The target is a DUF3887 domain-containing protein from Actinomycetes; DUF marks a domain of unknown function. The site considered here poses a mixed chemical problem. Nonpolar side chains from helices and strands lie beside arginines, a glutamine and a serine, so a binder has to cover greasy surface without stranding charge, and answer charge without wetting the greasy parts. The binder is a 63-residue minibinder.

Every structure and every outcome below was computed, not measured in a laboratory.

Target sequence: MPAHGPLGSVREALRKLRDAEETLRDAVDVARTAGHTWQEIGDLLGTSRQAAFQRFGRPVDPTTGVSMTDLKPPDALDRARELVAELVGCQWQEVRRDFDDRMRAAVGEHELQLAWAQVAGSVGRYEGMGEPYARSTGDHTVVRMPLAFEAGERTVQVTYREDGQVAGLWIRPPEE
Starting binder sequence: MEKTVSEEEFNRVLEAIENDDVEALYRIAGSVVAMAVVEYDEENDSYYIRLFLEDGRIVIIRP

This is the structural model for those sequences.
């Protein structure tokens, strides 16, 4: 196919779009490094904080900027996504599957039901999950998952041991 | 079971949760903390923390 025909024009437009996307992504990275919040970026984009994070967020520790490609376990983000989906689905036995011994002793199905009921009472029905991100804290990996609800947002934070067991589970207000 | 703390101590508990500082949480709770929920109390326009301890107790921290 000649690069100058109608398909060439499409190819050139796609290249320009990709270049503009990279420019925007770099600008967002600069703004984040300068301390601007995902809420501020979302406002500029005409989107929610979660949408801005989903589009431009990377699995990078927001405090240090360290890449998350060397996570332990290396699938911590996927594990956390699954755990939160099980939590939202009230699948208490599945949520507890990878708990370490201390978590299993402290947090039964009743405790999970109580915790989720408190969240639902505060912010209503779950509406979606955003992009997880993670950081190392010594021997652990902490994964954060932003969740959207009818009347607000919460962040679920899951702490993983290097062997993939869950050492902590936190439900906290949104970042910032 | 329920502890009212200074605003400074409350912020230290939040920081310990964010940083996964298990030693700091142990010192505050008197036992190993397995899970927490940080929740907004609309009536008092403030957050509180519910800690689920390894020994089965629940400790509520309020500013």
């Amino acid at each position: 196919m000649p690069a100058h025909g109608p398909l060439g024009s499409v190819r050139e437009a796609l290249r320009k779009l990709r270049d503009a996307e990279e420019t925007l992504r770099d600008a967002v990275d600069v703004a984040r490094t300068a301390g601007h919040t995902w809420q501020e970026i979302g406002d500029l984009l005409g989107t929610s904080r979660q949408a801005a994070f989903q589009r431009f967020g990377r699995p990078v520790d927001p405090t240090t900027g360290v890449s998350m490609t060397d996570l332990k376990p290396p699938d911590a983000l996927d594990r956390a996504r699954e755990l939160v989906a099980e939590l939202v689905g009230c699948q208490w036995q599945e949520v507890r599957r990878d708990f370490d011994d201390r978590m299993r002793a402290a947090v039964g199905e009743h405790e999970l039901q109580l915790a989720w009921a408190q969240v639902a009472g505060s912010v209503g029905r779950y509406e979606g999950m955003g992009e997880p991100y993670a950081r190392s804290t010594g021997d652990h990996t902490v994964v954060r998952m932003p969740l959207a609800f009818e009347a607000g947002e919460r962040t679920v934070q899951v702490t993983y041991r290097e062997d993939g067991q869950v050492a902590g589970l936190w439900i906290r207000p949104p970042e910032e | 079971m329920e502890k009212t703390v200074s605003e400074e101590e409350f912020n230290r508990v939040l920081e310990a949760i964010e940083n996964d500082d298990v030693e700091a949480l142990y010192r505050i709770a008197g036992s190993v903390v397995a899970m927490a929920v940080v929740e907004y109390d609309e009536e008092n326009d403030s957050y509180y923390i519910r800690l689920f301890l390894e020994d089965g107790r629940i400790v509520i921290i309020r500013p």

For the starting design, the modelling gave no trustworthy placement on the target, so its contacts could not be read. It served as the first reference. Each variant was compared with the reference of the moment and replaced it only if predicted to be better.

## Variant 1: Val33Thr + Tyr40Arg + Phe52Ile

These mutations fell in a loop (33), strand 2 (40) and strand 3 (52) of the binder. Together they were predicted to bind more weakly than the reference, which stayed as it was. Neither design had a dependable pose, so no contact can explain the drop. One possibility is that the set gave up too much aromatic surface, since both Tyr40 and Phe52 lost their rings.

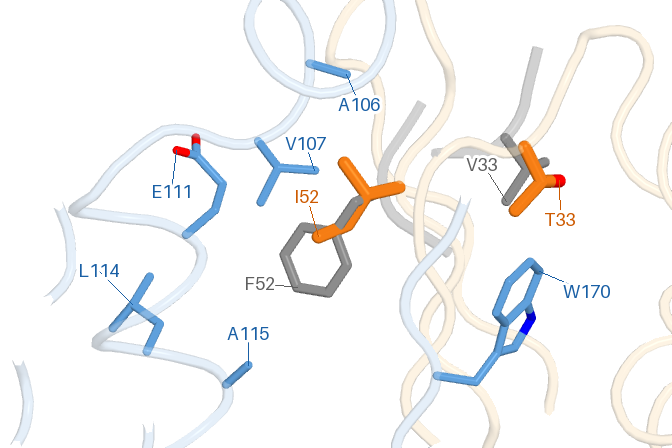
Close-up of Phe52Ile and Val33Thr, with old side chains in gray, new ones in orange and target residues, among them Leu114, Ala115 and Trp170, in blue. Each close-up shows one of several predicted models, with close polar atoms joined by dashes; the text counts only contacts that most of the models share.

## Variant 2: Met35Glu + Val38Tyr

Both positions lie on the binder's strand 2. The pair was expected to hurt binding, and the starting design remained the reference. Contacts were again unreadable before and after. Met35Glu put a negative charge where a flexible nonpolar side chain had been, which may be costly if that face of the strand meets greasy surface. Val38Tyr added bulk and a hydroxyl, and the two effects cannot be separated.

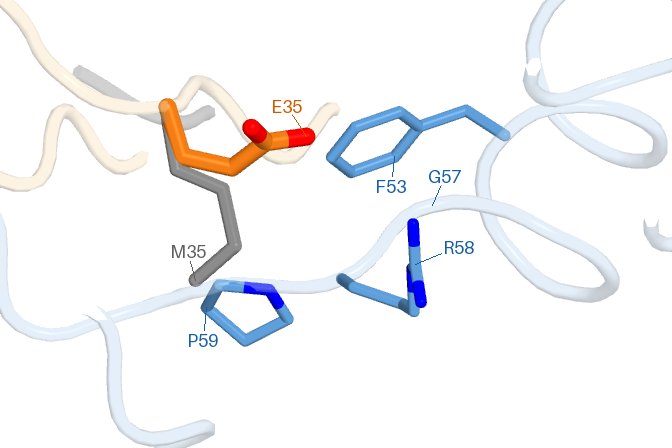
Close-up of Met35Glu, the old binder laid onto the new pose, with target residues Phe53, Gly57, Arg58 and Pro59.

## Variant 3: Tyr48Ile + Phe52Arg

Here two aromatic residues on strand 3 were replaced, one by an aliphatic side chain and one by a positive charge. The change was predicted to destabilize the complex, so nothing was carried forward. With no reliable pose on either side, the cause stays open. The loss of aromatic surface at 52, also part of the first variant, is a plausible contributor.

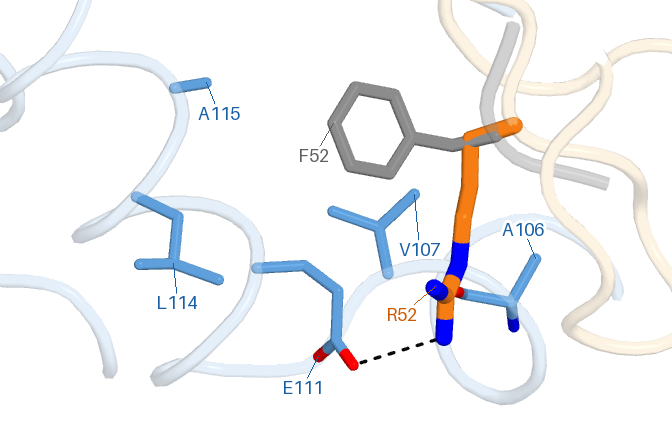
Close-up of Phe52Arg, with target residues Ala106, Val107, Glu111, Leu114 and Ala115.

## Variant 4: Glu18Tyr + Phe52Asp

Glu18 sits on the binder's helix 1 and Phe52 on strand 3. This variant was predicted to bind more weakly, and the reference did not change. No contacts could be read for either design. The pair removed a negative charge from the helix and placed one on the strand; on a target with several arginines, losing Glu18 may have mattered, but Phe52Asp is just as much a suspect.

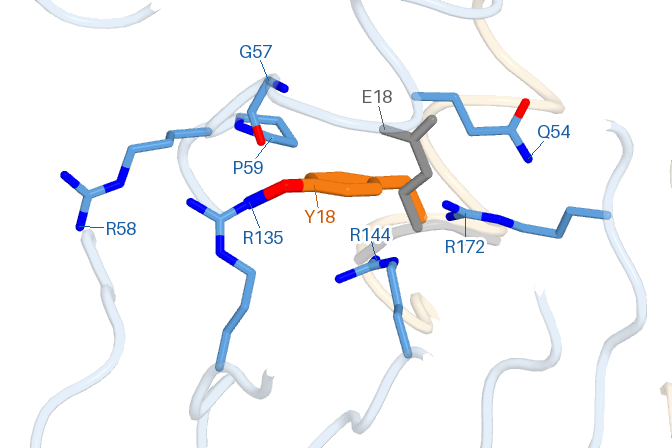
Close-up of Glu18Tyr, the old binder laid onto the new pose, with target residues including Arg135, Arg144 and Arg172.

## Variant 5: Ala36Asp + Glu54Asp

Ala36 is on strand 2; Glu54 is in a loop, where the mutation kept the charge and shortened the side chain. Together they were expected to hurt, and the starting design was kept. The poses were too uncertain to show what either residue touched. Ala36Asp was the more drastic swap, from small and nonpolar to charged, which may be why the pair fared poorly.

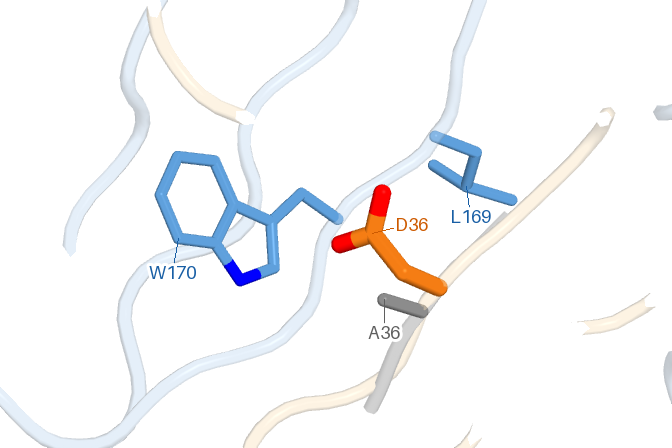
Close-up of Ala36Asp, with target residues Leu169 and Trp170.

## Variant 6: Asp20Glu + Glu54Asp

Both mutations were in binder loops, and both preserved negative charge. The variant was predicted to bind about as tightly as the reference, which therefore stayed. Contacts remained unreadable. Conserved charge may explain the small effect. Since Glu54Asp did no visible harm in this company, suspicion for the previous loss leans toward Ala36Asp, though without proof.

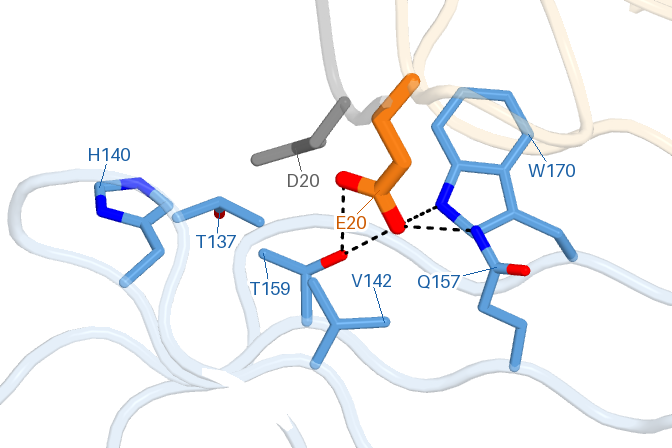
Close-up of Asp20Glu, with target residues including His140, Gln157 and Trp170.

## Variant 7: Ile17Leu + Val38Thr

Position 17 is on helix 1 and position 38 on strand 2. This pair was predicted to stabilize the complex by a large margin, and both mutations were carried forward into a new reference. The starting design had offered no readable contacts; now there was a confident pose. Leu17 rested against the target's Trp170. Thr38 hydrogen-bonded to Trp170, paired backbone to backbone with Ile171 and touched Pro173. Thr can offer a side-chain hydroxyl that Val lacks, which may have helped, but the two mutations came together and share the credit.

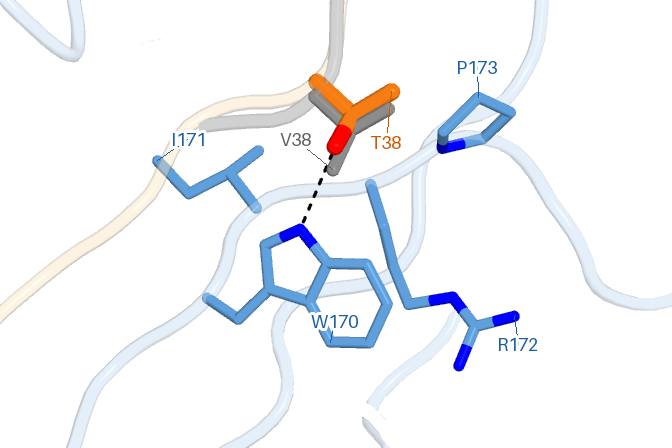
Close-up of Val38Thr, with target residues Trp170, Ile171, Arg172 and Pro173.

## Variant 8: Asp20Asn + Ala36Leu + Thr38Ser

One loop position and two strand 2 positions changed. The trio was predicted to bind far more weakly, so the reference kept Asp20, Ala36 and Thr38. There, Asp20 hydrogen-bonded to target His140. Ala36 shared backbone hydrogen bonds with Leu169 and Ile171 while its side chain lay against Trp170, and Thr38 made the contacts described above. The variant had no reliable pose, so all of these became uncertain. The larger Leu at 36 may have crowded a close strand pairing.

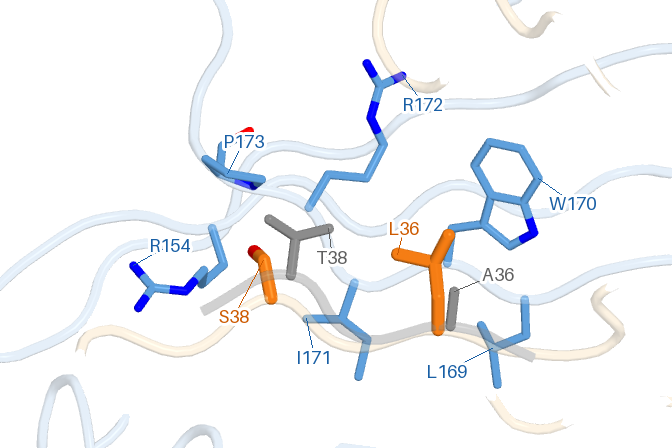
Close-up of Thr38Ser and Ala36Leu, with target residues including Leu169, Trp170, Ile171 and Pro173.

## Variant 9: Met35Arg + Ala36Ile + Ile58Phe

The first two mutations were on strand 2, the third on strand 4. They were expected to hurt badly, and none was kept. In the reference, Met35 nestled among target residues Val107, Glu111, Leu112, Ala115 and Leu169; Ala36 held its backbone pairing and its contact with Trp170; Ile58 only grazed Leu114. The variant had no trustworthy pose. A charged Arg suits the mostly nonpolar surroundings of position 35 poorly, which is a likely part of the loss, alongside the added bulk at 36.

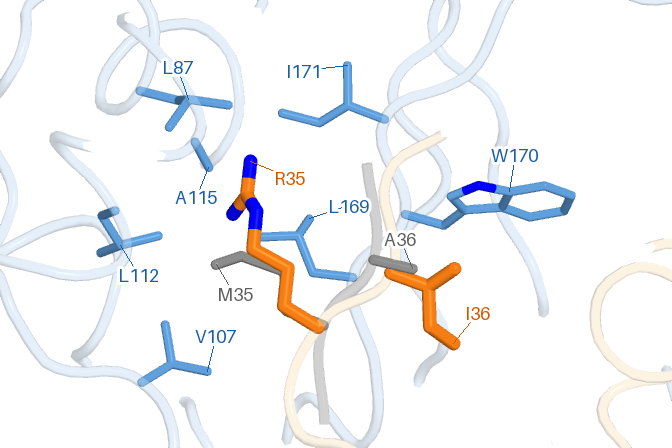
Close-up of Met35Arg and Ala36Ile, the variant laid onto the earlier design's pose, with target residues including Val107, Leu112, Ala115 and Leu169.

## Variant 10: Val37Ile + Glu39Gln + Glu54Met

Positions 37 and 39 are on strand 2, and 54 is in a loop. The variant was predicted to destabilize the complex strongly, leaving the reference in place. Val37 had touched Ala115, Gln118 and Ile171 of the target. Glu39 had formed a salt bridge with Arg154, hydrogen-bonded to Ser122 and lain against Gln118 and Val119 as well. Glu54 had lain along Arg102. No contact could be read with confidence afterwards. Two negative charges facing arginines were gone, which probably weakened the match, but the mutations cannot be ranked.

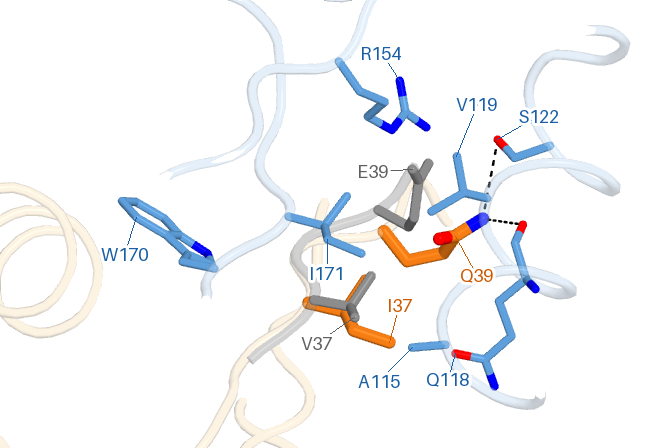
Close-up of Glu39Gln and Val37Ile, with target residues including Ala115, Gln118, Ser122 and Arg154.

## Variant 11: Thr38Trp + Glu39Ala

These neighbors on strand 2 changed together, and the result was predicted to bind far more weakly. The reference was retained. Trp38 kept the backbone pairing with Ile171 and gained contact with Arg154 and Arg172 beside Pro173, plus a hydrogen bond from its backbone to Arg154, yet it lost the one to Trp170. Ala39 gave up the salt bridge with Arg154 and the bond to Ser122, leaving only light contact. The new aromatic surface evidently did not compensate; the lost charge pairing is a reasonable explanation.

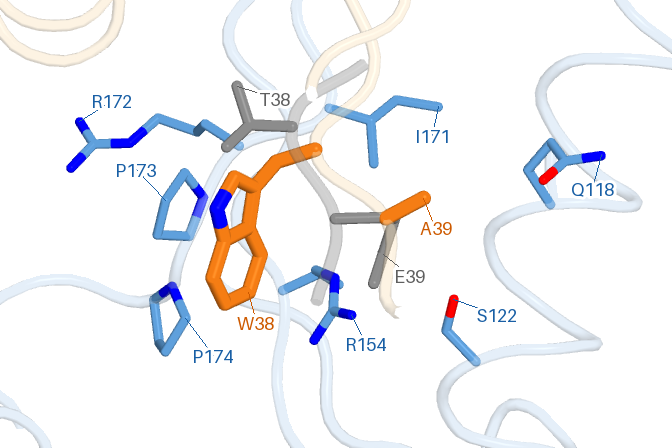
Close-up of Thr38Trp and Glu39Ala, with target residues including Ser122, Arg154, Arg172 and Pro173.

## Variant 12: Val37Ile + Tyr47Ile + Glu54Gln

This set touched strand 2, strand 3 and a loop. It was expected to hurt greatly, and no mutation was adopted. Ile37 kept Ala115 but lost Gln118 and Ile171. Tyr47 had rested on target Pro173; Ile47 merely brushed target Gln50. Gln54 still lay along Arg102, without the charge. Elsewhere, Glu39 lost its hydrogen bond to Ser122, while new contacts to Gln157, Arg135 and Thr159 did not make up the difference. Losing the Tyr47 ring from Pro173 may be one cause among several.

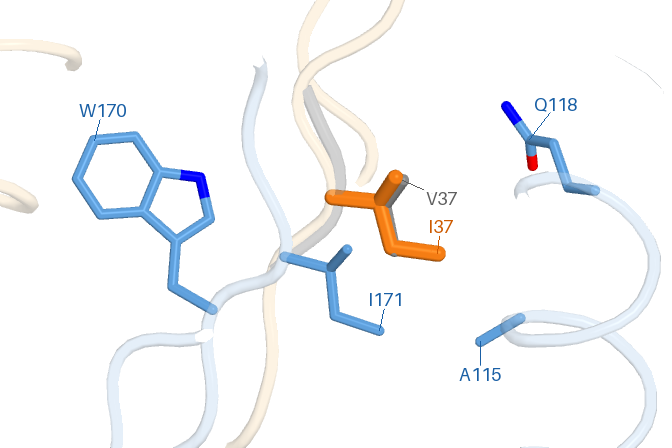
Close-up of Val37Ile, the old binder laid onto the new pose, with target residues Ala115, Gln118, Trp170 and Ile171.

## Variant 13: Leu17Met + Asp20Pro

One mutation was on helix 1, the other in the loop after it. The pair was predicted to bind more weakly, so Leu17 and Asp20 stayed. Met17 still covered Trp170, and its backbone hydrogen-bonded to Gln157. Pro20 lost the hydrogen bond to His140 and touched Val142 instead. Nearby, Glu18 exchanged its salt bridge with Arg144 for a backbone hydrogen bond. Proline's side chain cannot hydrogen-bond, which may account for some of the decline.

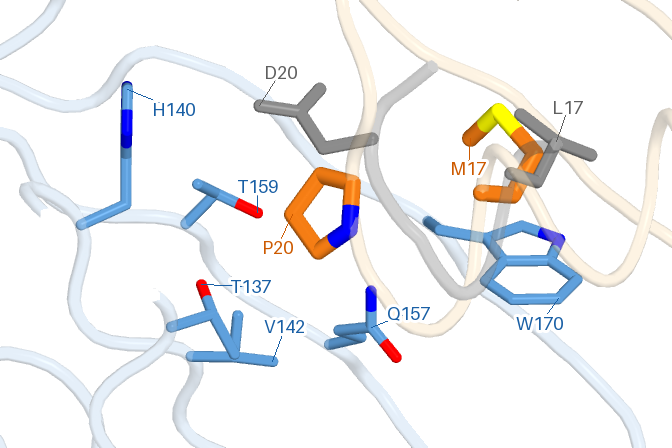
Close-up of Asp20Pro and Leu17Met, with target residues including His140, Val142, Gln157 and Trp170.

## Variant 14: Asp20Asn + Tyr26Lys + Arg50Ile

The sites were a loop, helix 2 and strand 3. This variant was expected to help, and all three mutations entered the new reference. Asn20 exchanged the hydrogen bond with His140 for contact with Thr137. Position 26 had no lasting contact with the target either way. Ile50 lost Arg50's hydrogen bond to Gln118 but still lay against that residue. Val37 and Tyr48 also let go of Gln118. On paper the contacts shrank, so they do not explain the gain. Asp20Asn had appeared in a losing trio earlier, a reminder that company matters.

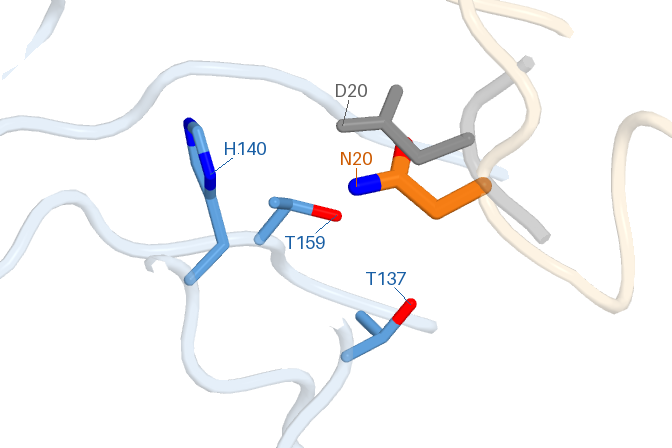
Close-up of Asp20Asn, with target residues Thr137, His140 and Thr159.

## Variant 15: Leu14Asp + Val32Pro + Ala34Leu

Changes fell on helix 1, in a loop and on strand 2. The trio was predicted to bind more tightly, and all of it was carried forward. Leu14 had scarcely met Trp170, whereas Asp14 formed a salt bridge with Arg172. Pro32 touched Arg102 less than Val32 had. Leu34 kept the backbone pairing with Leu169 and added contact with Arg102 and Met103. Thr38 lost its hydrogen bond to Trp170, and Glu18 its salt bridge with Arg144. A new opposite-charge pair and more nonpolar cover plausibly outweighed those losses, but the share of each mutation is unknown.

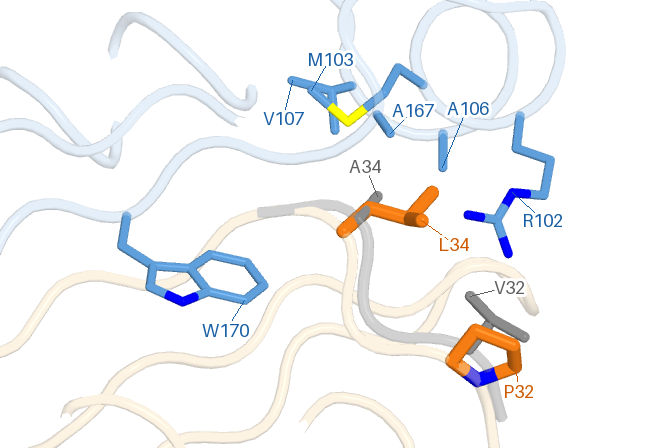
Close-up of Ala34Leu and Val32Pro, with target residues including Arg102, Met103, Ala106 and Trp170.

## Variant 16: Val33Leu + Val37Leu + Glu54Gln

Two valines, one in a loop and one on strand 2, grew larger, and the loop's Glu54 lost its charge. The variant was predicted to destabilize the complex severely, and the reference stood. In it, Val33 lay against Trp170, Val37 against Ala115 and Ile171, and Glu54 formed a salt bridge with Arg102. None of this could be traced in the variant, which had no dependable pose. The lost charge at 54 is one likely factor; extra bulk at 33 and 37 is another possibility.

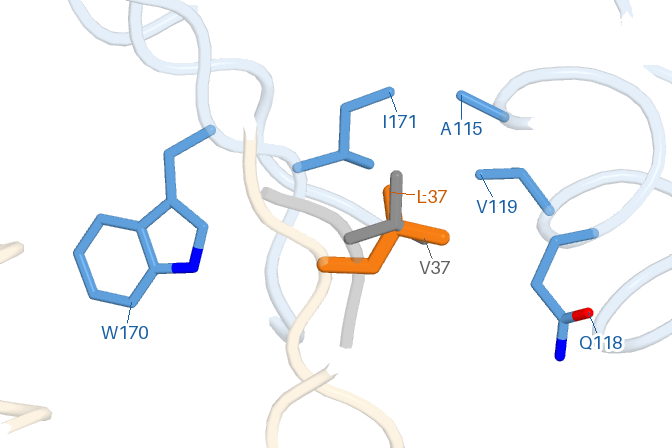
Close-up of Val37Leu, with target residues including Ala115, Gln118, Trp170 and Ile171.

## Variant 17: Pro32Val + Leu34Lys + Glu39Asp

Position 32 is in a loop; 34 and 39 are on strand 2. Together the mutations were predicted to bind far more weakly, and none was kept. Val32 lost even the light contact with Arg102. Lys34 gave up Arg102, Met103 and the backbone pairing with Leu169, touching only Ala106. Asp39 kept the salt bridge with Arg154 and the bond to Ser122, but not the broader contact of the longer Glu. A positive Lys near Arg102 is a poor charge match, a likely contributor.

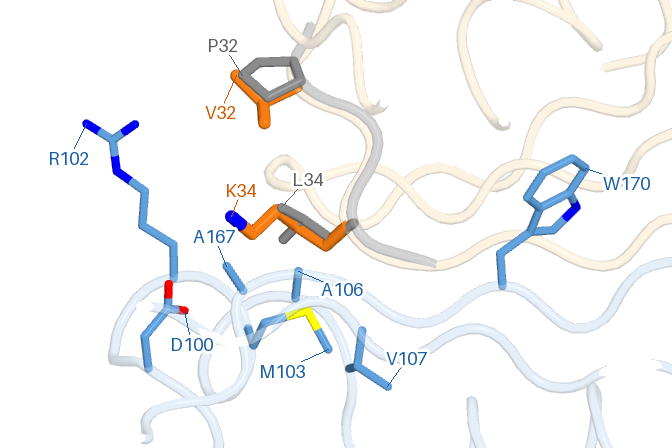
Close-up of Leu34Lys and Pro32Val, with target residues including Arg102, Met103, Ala106 and Trp170.

## Variant 18: Leu17Tyr + Tyr47Lys + Ile50Val

This variant changed helix 1 once and strand 3 twice. It was expected to hurt strongly, so the reference kept Leu17, Tyr47 and Ile50. Tyr17 still met Trp170 but lost Arg172. Lys47 lost Pro173, and Val50 lost Gln118. Val33 also came away from Trp170, while Tyr40 gained Pro173. Smaller or charged side chains on strand 3 probably covered the target less well, though the three mutations cannot be untangled.

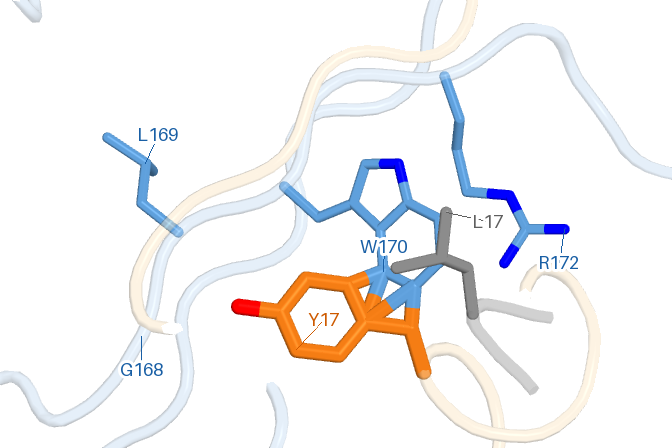
Close-up of Leu17Tyr, with target residues Gly168, Leu169, Trp170 and Arg172.

## The best design

The best design was the reference set by variant 15. It carried Leu14Asp, Ile17Leu, Asp20Asn, Tyr26Lys, Val32Pro, Ala34Leu, Val38Thr and Arg50Ile, and was predicted to bind far more tightly than the start, with a confident interface.

Best binder sequence: MEKTVSEEEFNRVDEALENNDVEALKRIAGSPVLMAVTEYDEENDSYYIILFLEDGRIVIIRP

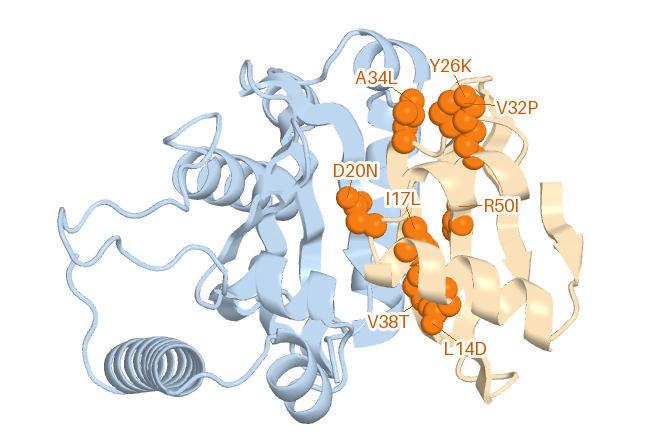
The whole final complex, with the target in pale blue, the binder in pale orange and the side chains that differ from the start as orange spheres.

## What this target wants from a binder

The predictions favor strand 2 of the binder as the core of the interface. Its backbone pairs with the target's Leu169 and Ile171, and its side chains need distinct characters. Position 35 favors an uncharged, nonpolar residue such as Met; Glu and Arg both appeared in losing sets. Position 36 favors small Ala, as Asp, Leu and Ile all came with losses. Val suited 37 better than Ile or Leu did in the sets tried. Thr is favored at 38, although its hydrogen bond to Trp170 proved dispensable. Glu at 39 answers Arg154 and Ser122; Gln, Ala and even Asp accompanied large losses. Leu at 34 adds nonpolar cover near Met103, where Lys fared badly in company.

Around that core, Leu17 covers Trp170 and Arg172, and acidic residues at 14, 18 and 54 meet arginines. Glu18 also sits near the target's Glu175, a possible remaining flaw. On strand 3, Tyr47 covers Pro173, Tyr48 and Ile50 meet Gln118, and Phe52 lies against Glu111, Leu114 and Ala115; replacements at all four appeared only in losing sets, apart from the Arg50Ile that brought Ile50 in. Position 20 is more tolerant: Glu made little difference, and Asn appeared in both a winning and a losing set.

What to avoid, on these predictions, is charge in the nonpolar patch around 35, bulk at 36, positive charge near Arg102, and loss of the acids that face arginines. Since nearly every mutation was tested in company, these are leanings to test one at a time, not settled rules.